# An antibody interface on a nuclear transport factor 2 family protein

A lone tryptophan, set on a strand beside a glycine-rich turn, distinguishes the site examined here on a nuclear transport factor 2 family protein from Alphaproteobacteria. The binder is an antibody Fv. All structures and outcomes below come from computational prediction, and none has been checked by experiment.

Target sequence: MSGAPAFADWLEIANLKARYCRFLDTKDWDGFAGLFTEGFILDATASGGPRIEGRDAAIASVRTSIEAAKTAHQIHSPEIEVDEDEARAIWAMQDRLLWPGGRTLTGFGHYHERYVREDGVWKIAESRLTRLNLEMTQPSG

Starting design: VH: QITLKESGPTLVKPTQTLTLTCTFSGFKKLLFYVIESWIRQPPGKALEWLASISLMNEKFYNPSLKSRLTVTKDTSKNQVVLTMTNMDPVDTATYYCARLEGGLGSYWGQGTLVTVSS VL: DIQMTQSPSSLSTSVGDRVTITCRASQDVSIYVAWYQQKPGKAPKLLIYDAYKLFSGVASRFSGSGSGTDFTFTISSLQPEDVATYFCQQDNWFPWTFGQGTKLEIK

The two are predicted to dock like this:
């Protein structure tokens, strides 16, 4: 699984995930929705959350959870494997969330993702977040 | 919506260990700020927080009771368990579990009255 | 520990009256104050969270305000079914602490 086509696909998937972080953090829900397949599966069970099937349901849940928070999601160190029109990746990630009133969350973990190419465009088909640690604060204002 | 139910013994003898289980049911939301807690209320008195546990199993205890309390959770069973050792008649209270969902408020169980007497 | 001091401890007033209950935190708790209604033999019912947010399914006559150390709970027009004990709670700092309550009665 190497050569010029695989590297070009690697770059497109890396850009796809970079847009994921930017659209999520800027609350561009229309741009965010465009990154996923219609049948997208969001699997939050590793952190005690739900498994959500379907793009629209998954995005509505994400939006409800963080729309009021200031967020920064950062990813790095991808391990991307491409096989024709399918791909998988593991991303190291960290996030920081700040809610009104001063509550915060800082977390570190990995995204485990599956991608498919639809009509020449790579999209996220499945995403699972695993946490290494999560620090929650209750600051004084 | 999520619902909570406390279960466990309603009568214990002095010096015994109390174990209470909170079972969560209903639709789970994708949430990042969740704290699950045990709170008690002696008859006619104010509410007293006992213990909390976060999404990542970080545990918090009322300092005046810390040596007697253990909180754990089992996400596969949707349960949070409180253990309180060396029960005394002054520990007679209604025990509640509660779930704080950051930015959305808190949900409470119906409570269970635990009587400590000989 | 953060003490939550409510005033008044009891209140007797008429249907249709505006009711005001205050809660003072001994330290800054930001907006993280909740208000509960509790009727005899029942679990506390959350009315207001994050100082001013109305909990789902709660009547709009209930409201809250404040930040830092001084918080106010208001019933705009008292109804017969509002007879209960009301109390505040801070959930900014562990240990979470509760006010002693305000017993509300109708004349």
């Amino acid at each position: 699984m190497s050569g010029a086509p695989a590297f070009a696909d690697w770059l497109e998937i890396a850009n796809l995930k970079a847009r994921y972080c930017r659209f999520l953090d800027t609350k561009d829900w229309d741009g965010f929705a465009g990154l996923f397949t219609e049948g997208f599966i969001l699997d939050a069970t590793a952190s005690g959350g739900p498994r959500i099937e379907g793009r629209d349901a998954a995005i509505a849940s994400v939006r409800t959870s963080i729309e009021a928070a200031k967020t920064a999601h950062q990813i790095h160190s991808p391990e991307i494997e491409v096989d024709e029109d399918e791909a998988r990746a593991i991303w190291a990630m960290q996030d920081r969330l700040l809610w009104p009133g001063g509550r915060t969350l800082t977390g570190f973990g990995h995204y485990h993702e599956r991608y498919v190419r639809e009509d020449g465009v790579w999209k996220i088909a499945e995403s699972r977040l695993t946490r290494l640690n999560l620090e929650m604060t209750q600051p004084s204002g | 919506q999520i619902t909570l139910k406390e279960s466990g013994p309603t009568l214990v003898k002095p010096t015994q260990t109390l174990t209470l289980t909170c079972t969560f049911s209903g639709f789970k939301k994708l949430l990042f700020y969740v704290i699950e807690s045990w709170i008690r209320q002696p008859p006619g008195k104010a509410l007293e927080w006992l213990a909390s546990i976060s999404l990542m199993n970080e545990k918090f205890y009322n300092p005046s009771l810390k040596s007697r309390l253990t909180v754990t959770k089992d996400t596969s069973k949707n349960q949070v368990v409180l253990t309180m050792t060396n029960m005394d008649p002054v520990d007679t209270a209604t025990y509640y579990c509660a779930r704080l969902e950051g930015g959305l408020g808190s949900y409470w169980g119906q409570g269970t009255l635990v009587t400590v007497s000989s | 520990d953060i003490q939550m001091t409510q005033s008044p401890s009891s209140l007797s007033t008429s249907v249709g009256d505006r009711v005001t209950i205050t809660c003072r935190a001994s330290q800054d708790v930001s907006i993280y104050v909740a208000w509960y209604q509790q009727k005899p033999g029942k679990a506390p019912k959350l009315l207001i969270y994050d100082a001013y947010k109305l909990f789902s399914g709660v009547a709009s006559r209930f409201s809250g305000s404040g930040s830092g150390t001084d918080f106010t709970f208001t019933i705009s027009s008292l109804q017969p079914e509002d007879v209960a004990t009301y109390f505040c709670q801070q959930d900014n700092w562990f240990p979470w602490t509760f006010g002693q309550g305000t017993k509300l009665e109708i004349k």

Numbering runs sequentially along each chain rather than by an antibody scheme. Binder residues are labelled heavy-chain or light-chain, and all others belong to the target.

At the start, CDR-H1 lies against the target helix around S61 and S65 and reaches W99, while CDR-H2 meets the strand carrying L134. CDR-L1 holds the turn at G101, and light-chain D91 in CDR-L3 forms a salt bridge with R103.

## The strand around M136

The first variant combines heavy-chain K29→H in CDR-H1 with heavy-chain S54→F in CDR-H2, and is predicted to improve binding. The histidine, like the lysine, only grazes the target. The serine hardly reaches M136, whereas the phenylalanine rests on L105, L134 and M136, a nonpolar patch suited to an aromatic ring.

The pose also shifts: heavy-chain L30 exchanges V62 for I52, and heavy-chain F32 exchanges I66 for L42. The new ring is a plausible source of the gain, but neither edit is tested alone. Both are carried forward in the running best.

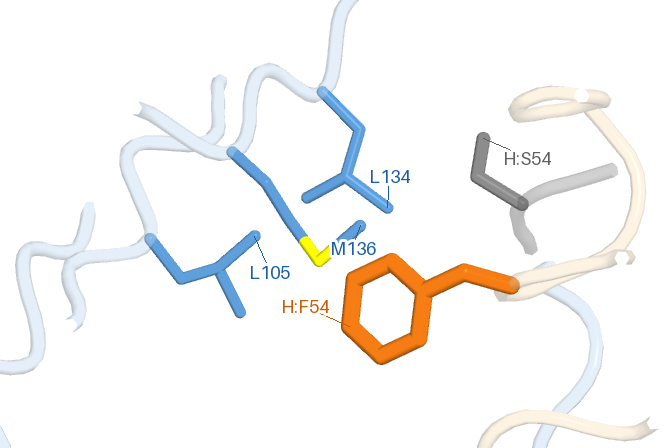
Heavy-chain S54→F beside L105, L134 and M136, with the old side chain gray, the new one orange and target residues blue. The close-ups each come from a single predicted structure, whose polar contacts are dashed; the description keeps to bonds found in a majority of the models.

Light-chain W93→L, in CDR-L3, makes the modelled interaction much weaker. In the running best, the tryptophan lies along M136, T137 and Q138. Leucine finds no lasting contact, and other light-chain residues lose their hold on M136 and P139. Hydrophobic character alone apparently cannot replace the broad, flat indole.

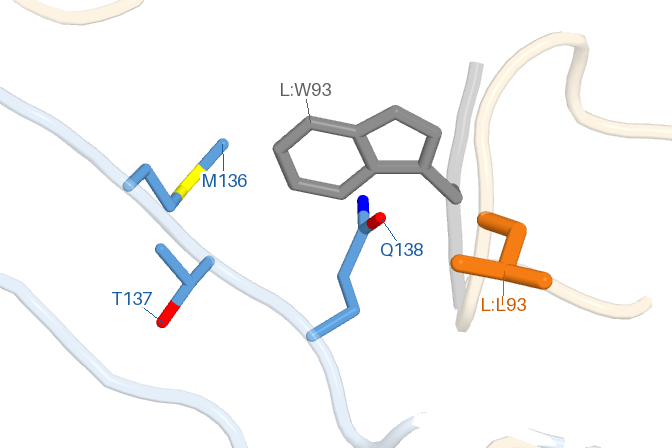
Light-chain W93→L beside target M136, T137 and Q138.

## CDR-H1 and the helix

With heavy-chain L31→G and Y33→R, the design is far less likely to bind, by the model. Beforehand, the leucine touches T64 and the tyrosine sits among S65, I66, L97, W99 and L105. The edited antibody cannot be placed reliably, so its contacts are unknown. Glycine may loosen the loop, and arginine would bring charge into mostly nonpolar surroundings, but their effects cannot be separated.

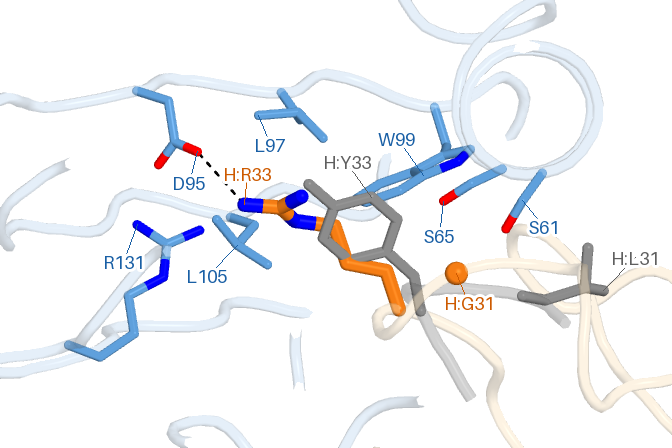
Heavy-chain L31→G and Y33→R, with target residues including S65, L97, W99 and L105.

Pairing heavy-chain F32→Q with heavy-chain L55→I in CDR-H2 is computed to be strongly unfavorable. The phenylalanine occupies a pocket lined by L42, A44, P50, I52, S61, V62 and S65, and the leucine meets G48 and L134. No dependable pose emerges afterward. A polar amide may suit the pocket poorly, although isoleucine's branching near the backbone could also contribute.

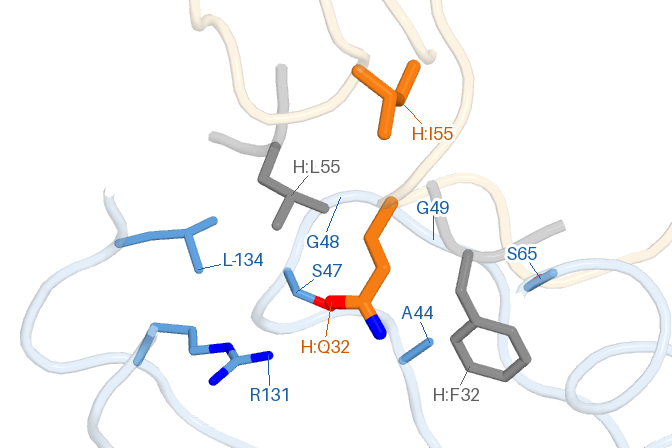
Heavy-chain F32→Q and L55→I, with target residues including A44, G48, S65 and L134.

Heavy-chain F32→L alone leaves predicted binding about the same. Leucine covers less of the pocket but keeps P50, V62 and S65, including the backbone hydrogen bond to S65. A smaller nonpolar side chain thus seems sufficient. The running best retains phenylalanine.

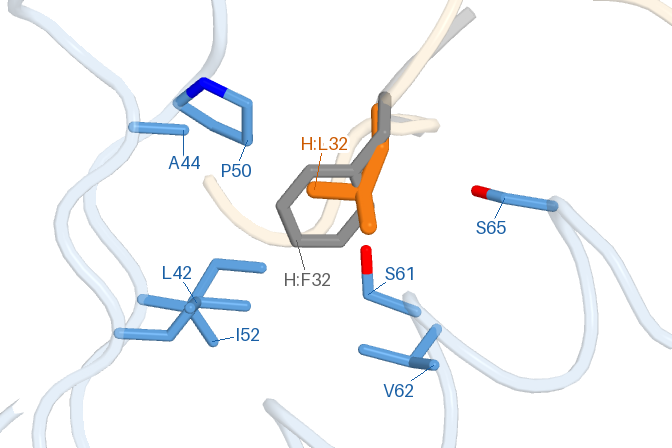
Heavy-chain F32→L among target L42, A44, P50, I52, S61, V62 and S65.

## Aromatic contacts across both chains

Light-chain W93→Q is expected to hurt binding severely. The tryptophan's packing from M136 to Q138 gives way to a complex with no trustworthy arrangement. Glutamine can form hydrogen bonds, but presumably lacks the surface needed to cover this stretch.

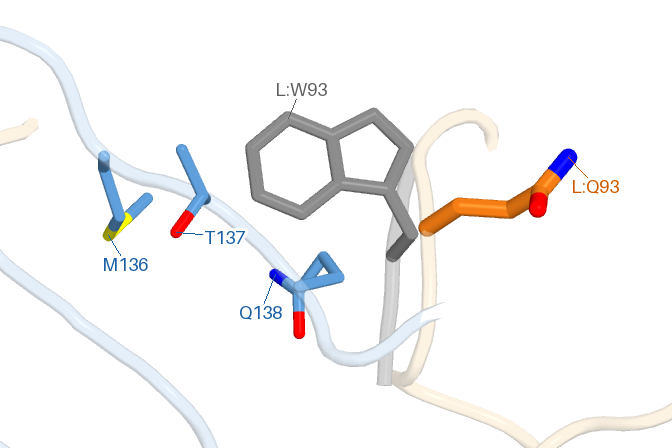
Light-chain W93→Q with target M136, T137 and Q138.

In CDR-H2, heavy-chain F60→M is predicted to impair binding greatly. The phenylalanine presses against M136, while methionine makes no persistent contact. Heavy-chain I35 also loses M136, and heavy-chain M56 moves from G48 toward S47, R131 and L134. The rigid ring may therefore organize its neighbors in a way that a flexible chain cannot.

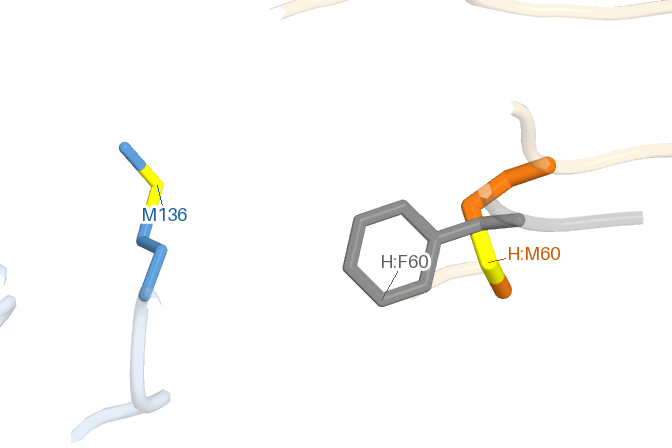
Heavy-chain F60→M beside target M136.

The modelled interaction gets weaker when heavy-chain F32→L is joined by heavy-chain Y33→F. The leucine stays in its pocket, and the new phenylalanine touches the same residues as the tyrosine. Elsewhere, light-chain I31 loses G101 and light-chain Y32 loses its hydrogen bond to the R103 backbone. Because the leucine edit is neutral alone, the missing hydroxyl is the likelier cause, though the local contacts do not show why.

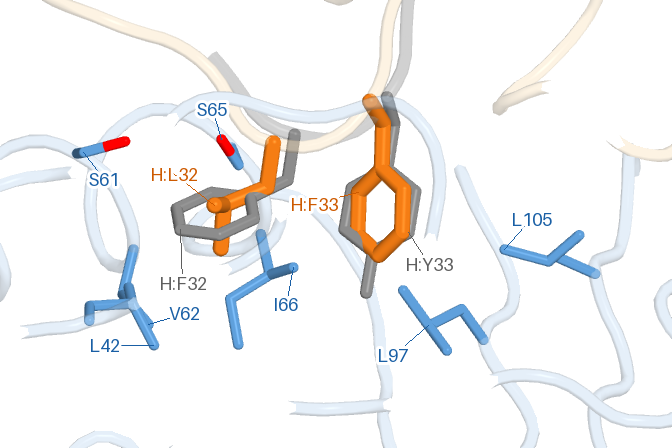
Heavy-chain F32→L and Y33→F, with target residues including L42, V62, S65 and L97.

A variant carrying heavy-chain F54→M and, in CDR-L1, light-chain S30→Q is computed to be highly unfavorable. Methionine keeps M136 but gives up L105 and L134, and neighboring CDR-H2 contacts rearrange. Glutamine lies against G101 and G102 without the serine's hydrogen bond to the G101 backbone. Either the reduced nonpolar cover or the lost bond could be responsible.

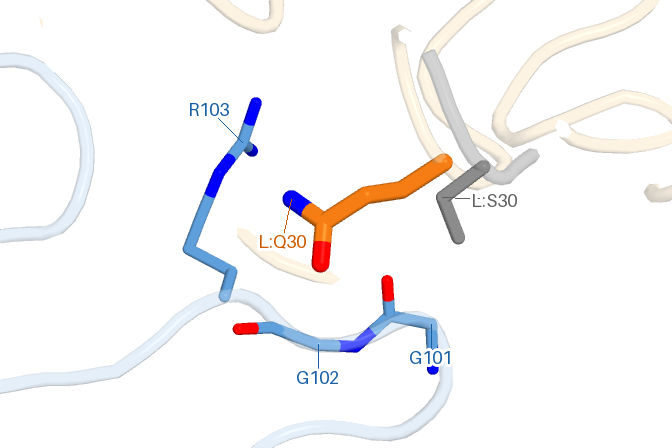
Light-chain S30→Q beside target G101, G102 and R103.

Light-chain W93→N leaves the antibody much less likely to bind, by the model. Asparagine only brushes Q138 and does not reach M136 or T137, while light-chain Y32 loses P139. Together with the leucine and glutamine variants, this suggests that the position needs a large aromatic surface.

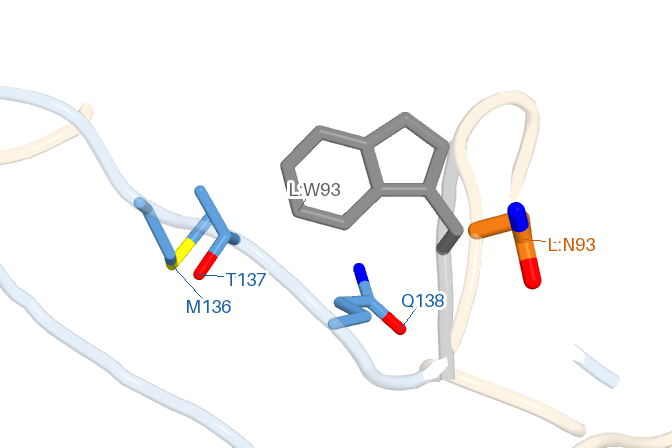
Light-chain W93→N with target M136, T137 and Q138.

Heavy-chain Y33→N is predicted to impair binding sharply. The tyrosine bridges the helix and the strand residues L97, W99 and L105, and without it no reliable pose is found. Asparagine is probably too short and polar to span that gap. The milder loss in the phenylalanine-containing variant fits a major role for the ring.

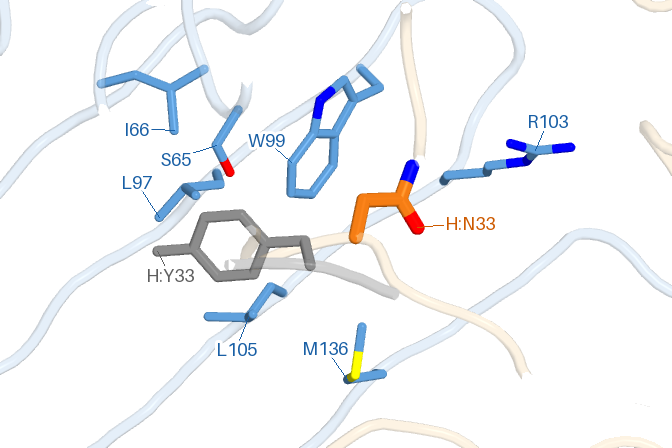
Heavy-chain Y33→N, with target residues including S65, I66, L97, W99 and L105.

Heavy-chain F32→Y together with light-chain Y32→W is expected to hurt a great deal. The original light-chain tyrosine hydrogen-bonds to the backbone of P100 and R103 and lies against G101, R103 and P139. The new complex is too uncertain to read. Tryptophan may be unable to reproduce those bonds, or the added heavy-chain hydroxyl may sit badly in the pocket by L42 and V62.

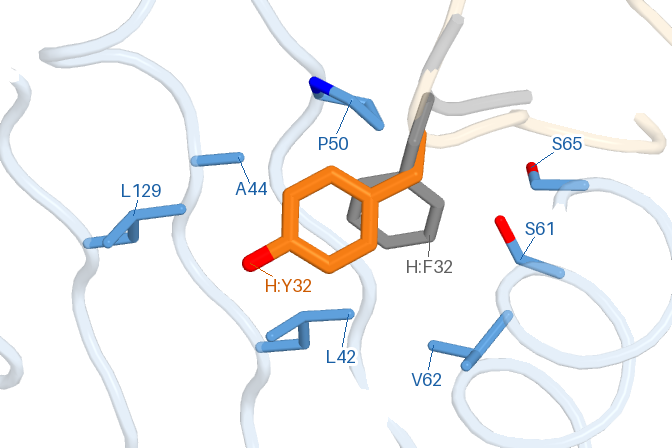
Heavy-chain F32→Y, with target residues including L42, A44, P50 and V62.

## The margins near Q138, P50 and T64

In CDR-L1, light-chain Q27→Y makes the modelled interaction far weaker. Glutamine only skims Q138, and tyrosine has no stable contact of its own. However, light-chain W93 loses M136 and T137, which suggests that the bulkier residue acts indirectly by disturbing the tryptophan.

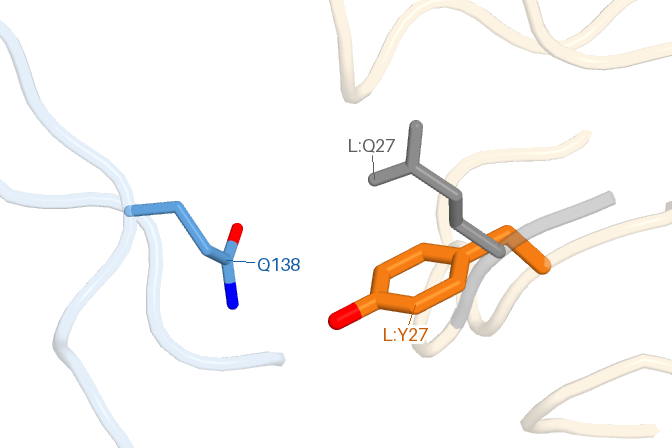
Light-chain Q27→Y with target Q138.

The combination of heavy-chain L30→P and F32→L is computed to be unfavorable. Proline preserves the packing against P50 and I52 and the backbone hydrogen bond to S61, and the new leucine remains in the pocket. Farther away, heavy-chain F60 loses M136 while light-chain S30 gains P139. Since the leucine edit is tolerated alone, proline's backbone constraint may be at fault, but its contacts offer little explanation.

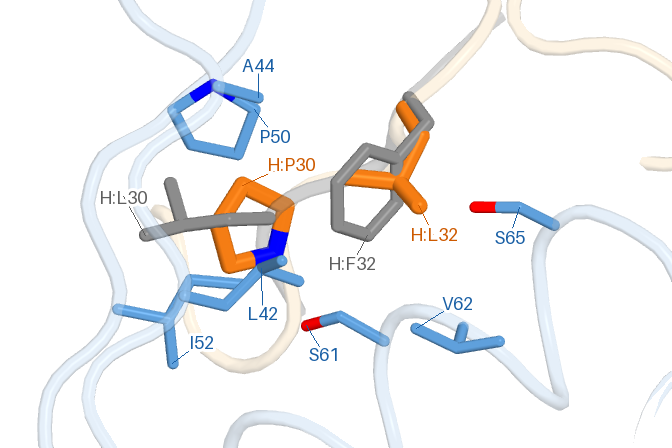
Heavy-chain L30→P and F32→L, with target residues including P50, I52, S61 and V62.

With heavy-chain L31→H in CDR-H1, the design is far more likely to bind, by the model. Leucine touches only T64, whereas histidine meets T64 and S65, and its polar ring plausibly suits these hydroxyl-bearing helix residues. Across the interface, light-chain I31 gains P100 and light-chain Y32 gains a hydrogen bond to the G102 backbone, although heavy-chain Y33 loses I66. Part of the benefit may thus come from better overall seating. The edit joins the running best.

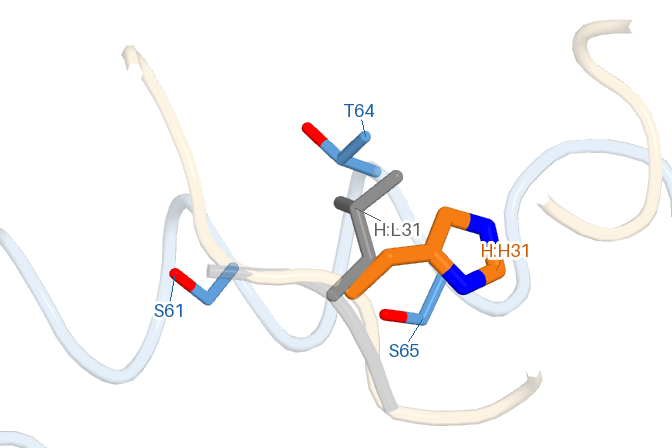
Heavy-chain L31→H beside target S61, T64 and S65.

## CDR-H3 between the helix and W99

Heavy-chain L104→Y is predicted to impair binding markedly. Leucine makes only glancing contact with T64, while tyrosine packs against it and hydrogen-bonds to its backbone. Meanwhile, light-chain I31 loses P100 and light-chain N92 loses P139. The larger ring may win its local contacts at the expense of the light chain's fit.

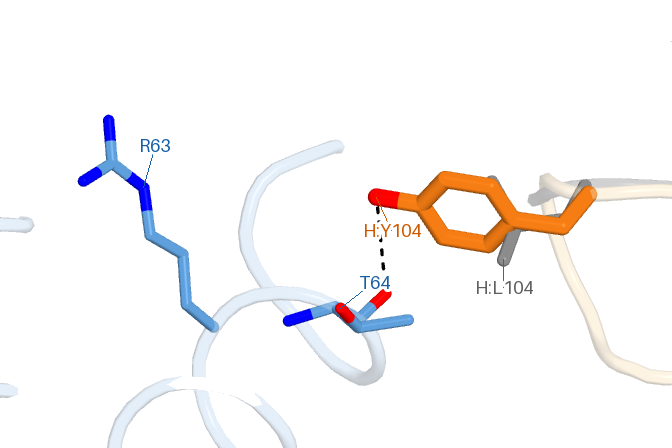
Heavy-chain L104→Y beside target R63 and T64.

Heavy-chain G102→I is expected to help binding. Glycine scarcely reaches S65 and W99, whereas isoleucine settles against W99 and R103. It probably fills vacant space beside the indole and the arginine's aliphatic stem, and no contacts are lost elsewhere. This edit is kept.

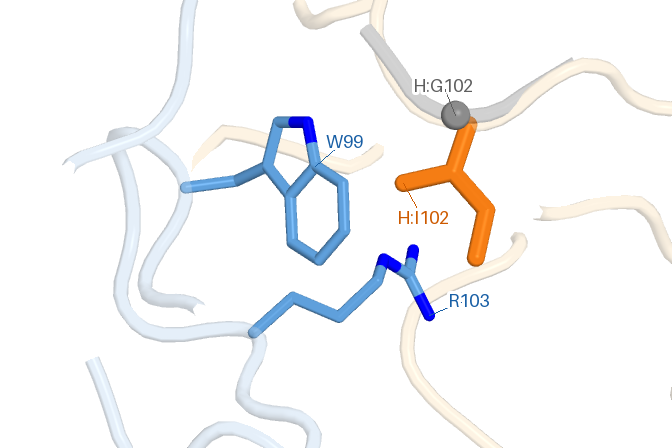
Heavy-chain G102→I beside target W99 and R103.

## The interface as a whole

The best design overall carries heavy-chain K29→H, L31→H, S54→F and G102→I, with the light chain unchanged. By the model, it is far more likely to bind than the starting design.

Final design: VH: QITLKESGPTLVKPTQTLTLTCTFSGFKHLHFYVIESWIRQPPGKALEWLASIFLMNEKFYNPSLKSRLTVTKDTSKNQVVLTMTNMDPVDTATYYCARLEIGLGSYWGQGTLVTVSS VL: DIQMTQSPSSLSTSVGDRVTITCRASQDVSIYVAWYQQKPGKAPKLLIYDAYKLFSGVASRFSGSGSGTDFTFTISSLQPEDVATYFCQQDNWFPWTFGQGTKLEIK

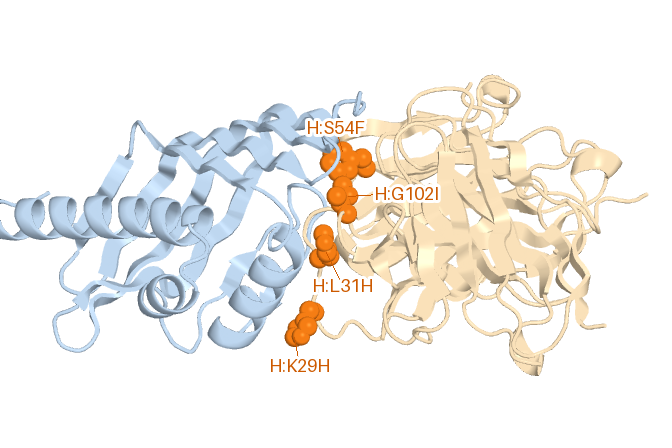
The final complex, with the target pale blue, the binder pale orange and side chains that differ from the start as orange spheres.

The predictions favor a binder that covers the target's nonpolar strand surfaces with rings: tyrosine at heavy-chain 33 against L97, W99 and L105, phenylalanines at heavy-chain 54 and 60 around M136, and tryptophan at light-chain 93 along M136 to Q138. The pocket beside the helix takes phenylalanine or leucine at heavy-chain 32. The polar helix face around S65 prefers histidine to leucine at heavy-chain 31, and isoleucine at heavy-chain 102 adds packing on W99 and R103. The favored design also keeps the hydrogen bonds from light-chain S30 and Y32 to the turn's backbone, as well as the salt bridge from light-chain D91, which no variant tests.

The predictions argue against smaller or flexible replacements at heavy-chain 33 and 60 and light-chain 93, and against tyrosine at the peripheral positions light-chain 27 and heavy-chain 104. An added contact appears worthwhile only when the rest of the interface stays seated.